The target is the bacterial sulfur carrier protein ThiS: MNATVNGESIELPEGLTVATLLRHLGVRAERVAVERNGQVVKKVRHAEEQVSAGDVLEIVTFVGGG

The starting design is an 85-residue minibinder: SYEVTLSGLSPSPLRLLAIALVEILKEPDVDEDDEVIVTIKYADGSRKSFRVTLRELLDIVRANIKDMDKIIEKLRDFFERKAAQ

This is the structural model for those sequences.
Amino acid sequence: MNATVNGESIELPEGLTVATLLRHLGVRAERVAVERNGQVVKKVRHAEEQVSAGDVLEIVTFVGGG
Amino acid sequence: SYEVTLSGLSPSPLRLLAIALVEILKEPDVDEDDEVIVTIKYADGSRKSFRVTLRELLDIVRANIKDMDKIIEKLRDFFERKAAQ
């Protein structure tokens, strides 16, 4: 399926949640925020919020730090 | 140091950055003097990168903690100044 992530169209496996999408993209989950179709997806809902074809996702994460 | 990439300075990526910063405020033992490498990726494919301190970002959030729209506005203004340097 195709979705837009941070302004870029990408092909994704079917059946992803926000949590498994982040893993698929190699994004570490502890310092991340996600918006799906203009709505913030709270971190507690990442494991259950499903990603569908045509979704528009914005993802911001802090990488690194000690 | 930390790294963060924003898809422009529209409200959506800035809101998400603000949410992430609010969560960092809740973490124990964060070194606020640590640097953050900020990369802004513009629609034309160009990029600007610059270094700020985590404290500079957290100060904006703390000063406006109850007003997300103000945090977004202040982060945008801050990044626009840094990107212009």

The site lies mostly along the target's strands, where Ala33, Val60 and Phe62 form a nonpolar patch flanked by the charged Arg31, Glu35 and Glu58. The binder lays its first helix over this patch, while its first strand runs beside the target's C-terminal end. Every structure and outcome described here is computed, and none has been measured. Each mutant is made from the best design so far, called the parent, and compared with it.

Q: What happens when the binder takes two replacements, Leu16 to Ser and Leu21 to Ile?

A: Predicted affinity falls steeply. In the parent's first helix, Leu16 nestles among target residues Ala33 to Glu35 and Glu58 to Val60, while Leu21 meets the target's Phe62. The mutant cannot be placed reliably on the target. Putting a small polar serine in so enclosed a spot is the likelier cause, though neither replacement is tested alone.

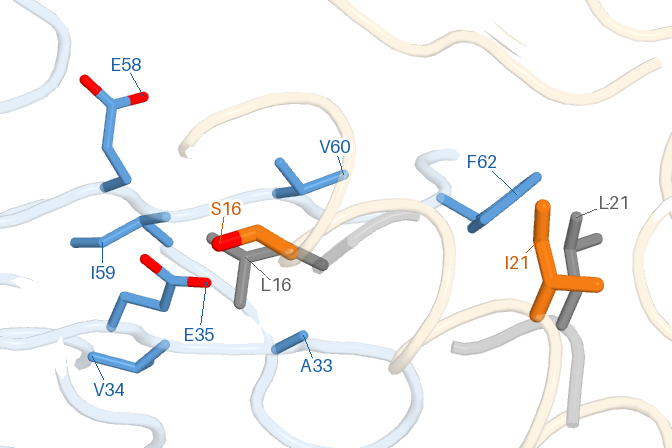
Binder Leu16 to Ser and Leu21 to Ile, with old side chains gray, new ones orange, and target residues including Ala33, Val60 and Phe62 blue. Throughout, dashed lines are the polar contacts of just the one model drawn; some don't hold up in repeat predictions, and the text doesn't count them.

Q: How does Pro13 to Leu, early in the same helix, fare?

A: It scores far below the parent. The proline only grazes the target's Glu58 and Val60, yet with leucine no dependable binding arrangement emerges. Such light contacts do not explain the loss; proline may help shape the start of the helix.

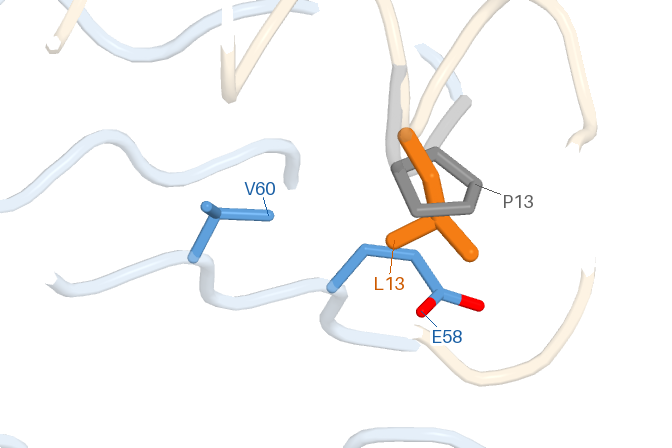
Binder Pro13 to Leu, beside target Glu58 and Val60.

Q: What about Asp34 to Glu, in a binder loop?

A: The replacement is predicted to be tolerated, without gain, and is not kept. Aspartate brushes the target's Gly65 and Gly66, and the longer glutamate hydrogen bonds to the Gly66 backbone. A bond to a presumably mobile chain end may be worth little.

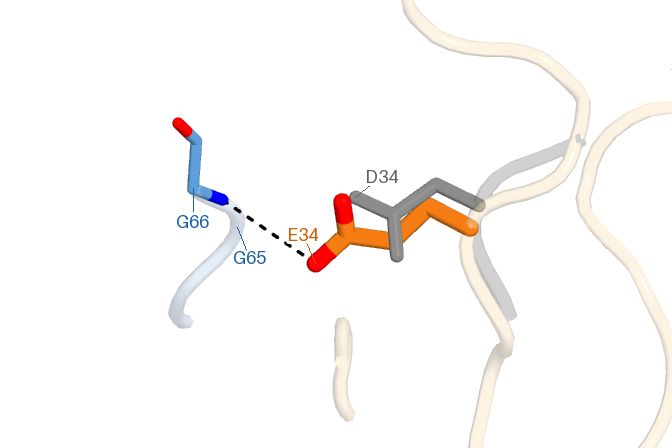
Binder Asp34 to Glu, near target Gly65 and Gly66.

Q: Does Glu3 to Leu, in the binder's first strand, make a difference?

A: The mutant scores about level, so the parent stays. Either residue hydrogen bonds to the target's Val63 backbone to backbone, which needs no particular side chain. The binder's Val4 also gains contact with target Phe62, to no evident benefit.

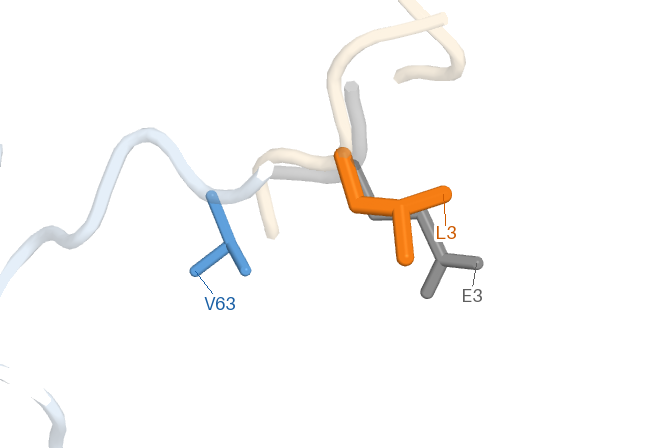
Binder Glu3 to Leu, opposite target Val63.

Q: And reversing the charge there, with Glu3 to Lys?

A: Predicted affinity is again essentially unchanged, and Glu3 remains. The backbone bond to target Val63 persists, suggesting that this position contributes through its main chain.

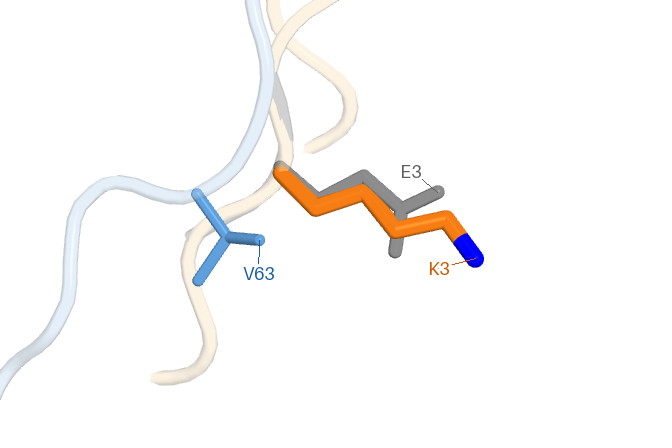
Binder Glu3 to Lys, opposite target Val63.

Q: What does Glu27 to Tyr do in the loop after the binder's first helix?

A: It is computed to be unfavorable. Glutamate forms a salt bridge with the target's Arg31, whereas tyrosine finds no lasting partner. Losing the charge pair probably outweighs a new contact between binder Pro13 and target Glu58.

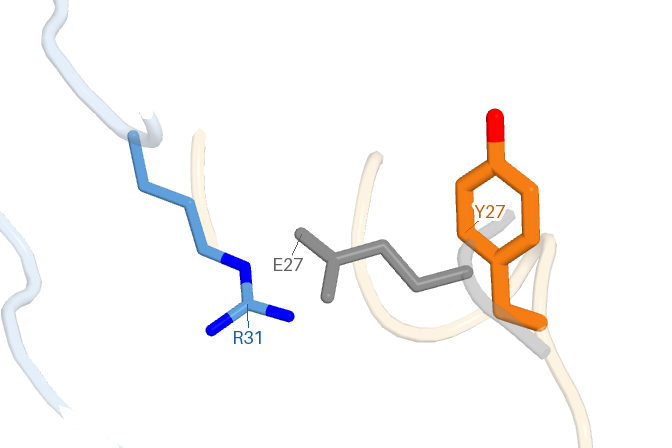
Binder Glu27 to Tyr, with target Arg31.

Q: Back in the helix, what comes of Leu17 to Tyr?

A: The mutant is a far poorer predicted binder. Leucine rests against the target's Val60 and Phe62, and with tyrosine the complex is no longer modelled with confidence. The hydroxyl may be ill suited to this nonpolar surface, or the ring may be crowded by its present neighbors.

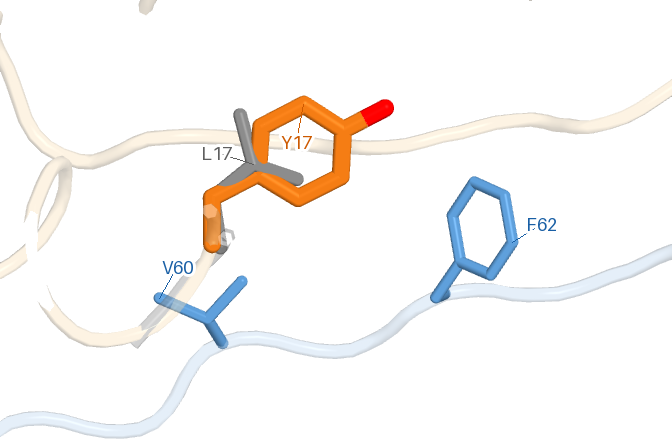
Binder Leu17 to Tyr, with target Val60 and Phe62.

Q: What if Glu3 to Lys is combined with Glu27 to Asp?

A: The pair is computed to be neutral and is not carried forward. Lys3 keeps the backbone bond to target Val63, and Asp27 keeps the salt bridge to target Arg31. Binder Pro13 also meets target Glu58, and binder Glu23 pairs with target Lys43. Set beside Glu27 to Tyr, this suggests that charge matters more than length at position 27.

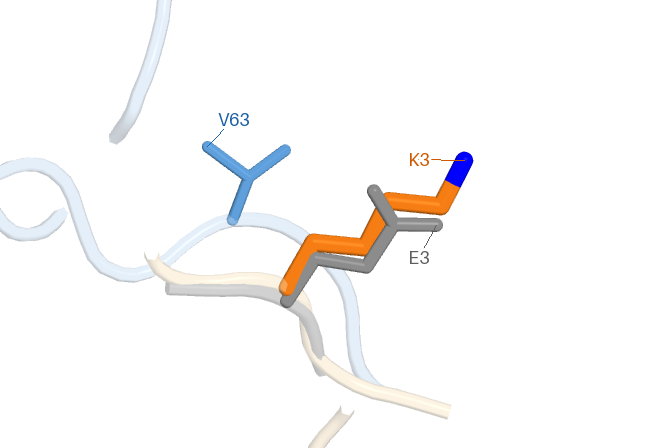
Binder Glu3 to Lys, next to target Val63.

Q: How does the binder respond to Ser12 to Gly?

A: The replacement is predicted to be severely damaging. Serine, at the start of the helix, hydrogen bonds to the target's Glu35, while glycine holds no consistent contact. Besides removing that bond, glycine may loosen the helix.

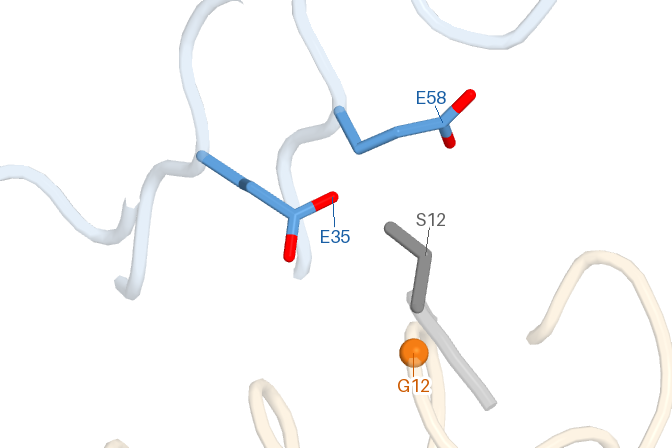
Binder Ser12 to Gly, near target Glu35 and Glu58.

Q: Next door, what is the effect of Pro13 to Phe?

A: Predicted affinity falls sharply. The ring lies against the target's Asn6, Glu58 and Val60, where proline made only glancing contact, so more contact does not ensure a better design. As with leucine here, the cost may come from losing proline's compact, rigid shape.

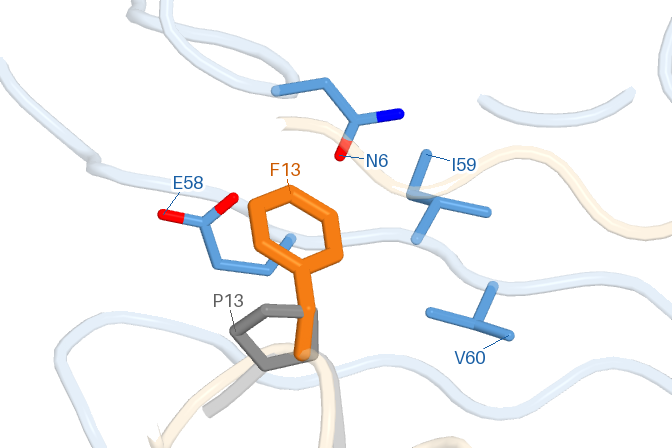
Binder Pro13 to Phe, with target Asn6, Glu58, Ile59 and Val60.

Q: How do Leu6 to Ala and Ile19 to Leu fare together?

A: This mutant scores far below the parent. In the binder's strand, alanine hardly reaches the target's Val60, which leucine covered. In the helix, Leu19 keeps target Val40 but loses Ala33. Binder Val4 gains contact with target Phe62, but thinner packing at either replaced position could account for the drop.

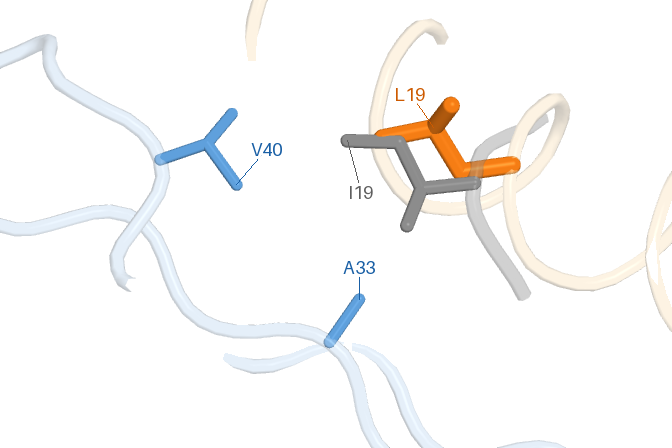
Binder Ile19 to Leu, with target Ala33 and Val40.

Q: What about Leu54 to Met, in the binder's second helix?

A: It scores about the same, leaving the starting design as the parent. Methionine settles against the target's Phe62, which leucine only skimmed, and binder Val4 reaches that ring too. Meanwhile binder Leu16 loses target Ile59, so the changes may cancel.

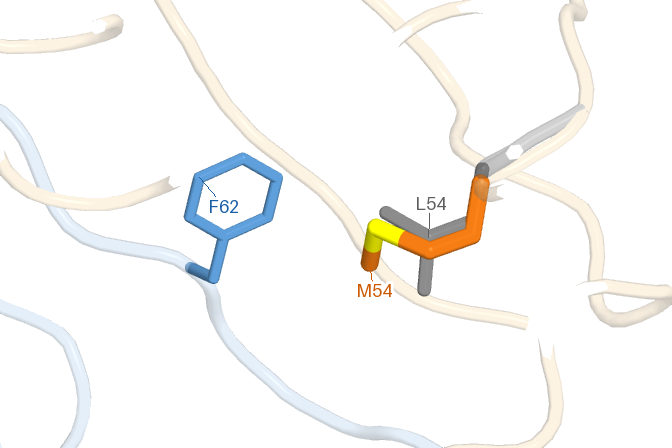
Binder Leu54 to Met, beside target Phe62.

Q: What follows from Leu17 to Phe together with Ile24 to Val?

A: Predicted affinity rises, and this mutant becomes the parent. Phe17 keeps leucine's contacts with target Val60 and Phe62, while the smaller Val24 keeps Phe62 but lets go of target Arg31. Binder Glu23 gains a salt bridge to target Lys43, and binder Ile19 loses target Ala33. A ring without tyrosine's hydroxyl may suit the patch, or valine may make room for it; neither replacement can be credited alone.

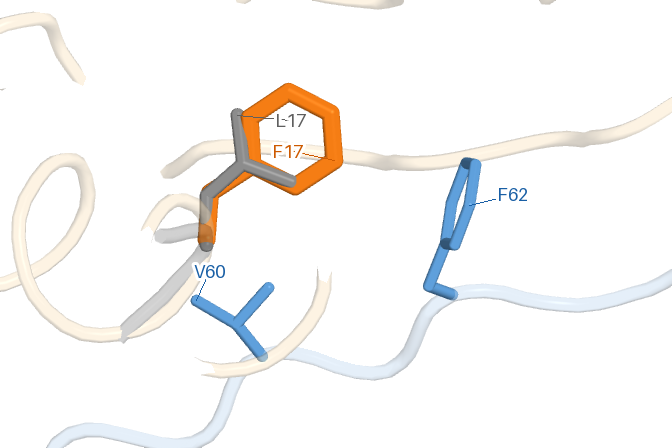
Binder Leu17 to Phe, with target Val60 and Phe62.

Q: How does Leu54 to Met behave in this new parent?

A: Here it is computed to be strongly unfavorable. Leu54 now already contacts target Phe62, and methionine does likewise. Binder Tyr2, Ile19 and Ala20 gain contacts, but binder Ser7 loses target Asn6, Leu16 loses target Ile59, and Lys41 loses its salt bridge to target Glu8. Perhaps the repacked surroundings of Phe62 no longer accommodate methionine without shifting the binder. A replacement tolerated in one design need not be tolerated in another.

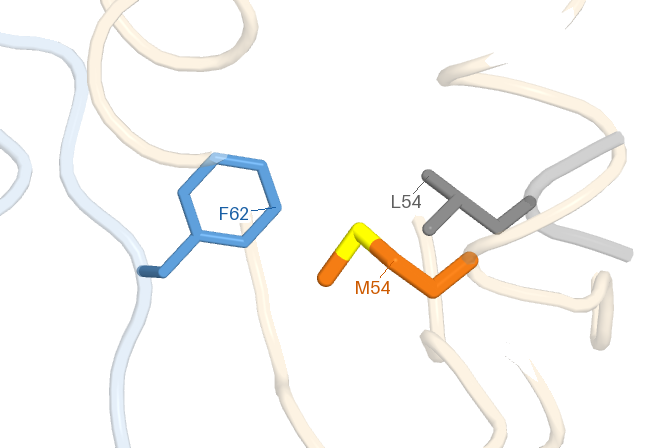
Binder Leu54 to Met, with target Phe62.

Q: What happens with Val24 to Ala in the first helix?

A: The mutant is a poorer predicted binder, so Val24 stays. Valine sits against the target's Phe62, which alanine scarcely reaches, and binder Ser7 also loses target Asn6. The position seems to need enough nonpolar bulk to meet the ring.

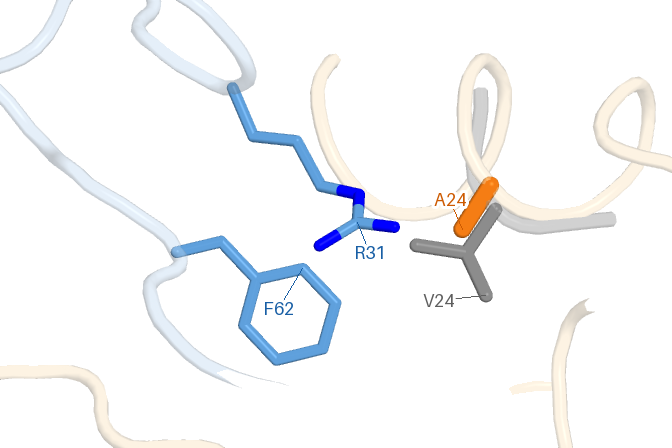
Binder Val24 to Ala, near target Arg31 and Phe62.

Q: And Ala20 to Leu, one helical turn earlier?

A: The replacement is predicted to be advantageous and is kept. Alanine makes only faint contact with target Phe62, whereas leucine spans the target's Arg31, Val32 and Ala33 on one strand and Val60, Thr61 and Phe62 on another. Binder Ser12 also gains contact with target Glu58. Leucine appears to fill space that alanine left empty.

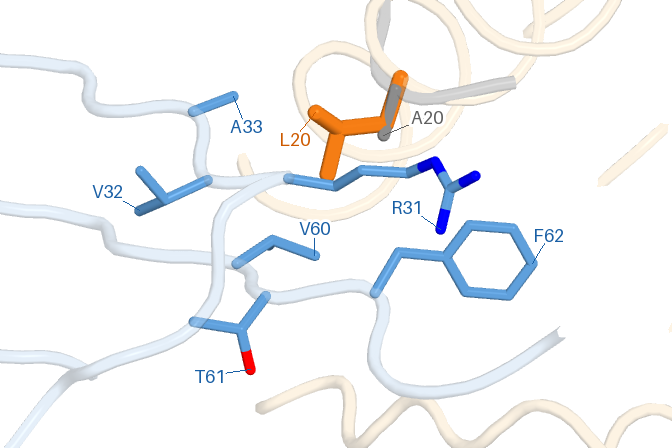
Binder Ala20 to Leu, with target Arg31, Val32, Ala33, Val60, Thr61 and Phe62.

The best design overall carries Leu17 to Phe, Ala20 to Leu and Ile24 to Val. It scores far above the start, and its interface is modelled with confidence.

Its sequence is: SYEVTLSGLSPSPLRLFAILLVEVLKEPDVDEDDEVIVTIKYADGSRKSFRVTLRELLDIVRANIKDMDKIIEKLRDFFERKAAQ

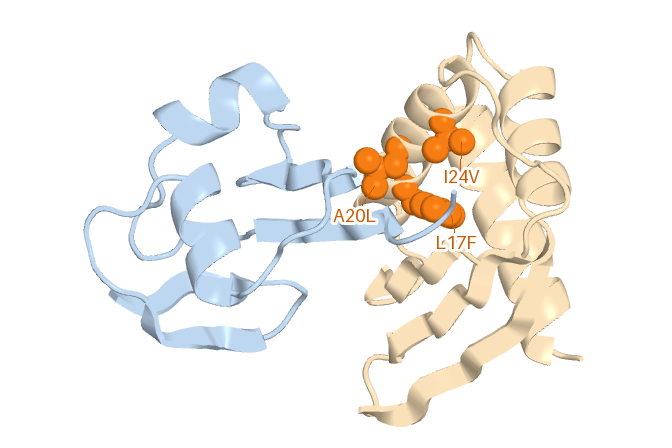
The whole final complex, with the target pale blue, the binder pale orange and side chains that differ from the start as orange spheres.

The predictions favor a binder that covers the target's Ala33, Val60 and Phe62 with closely fitted nonpolar side chains. Binder Leu16 and Leu20 each span the target's strands, while Phe17, Leu21, Val24 and Leu54 gather around target Phe62, and Leu6 and Ile19 extend the packing. At the rim, they favor serine at binder position 12 to bond with target Glu35, proline at 13, and an acidic residue at 27 facing target Arg31. Binder position 3 pairs through its backbone and accepts acidic, basic or nonpolar side chains.

They disfavor bulky residues at binder position 13, glycine at 12, tyrosine at 17 or 27, alanine at 24, and methionine at 54 once Phe17 and Val24 are present. Shrinking Leu6 or Leu16 also looks risky, although each is tested only alongside another replacement.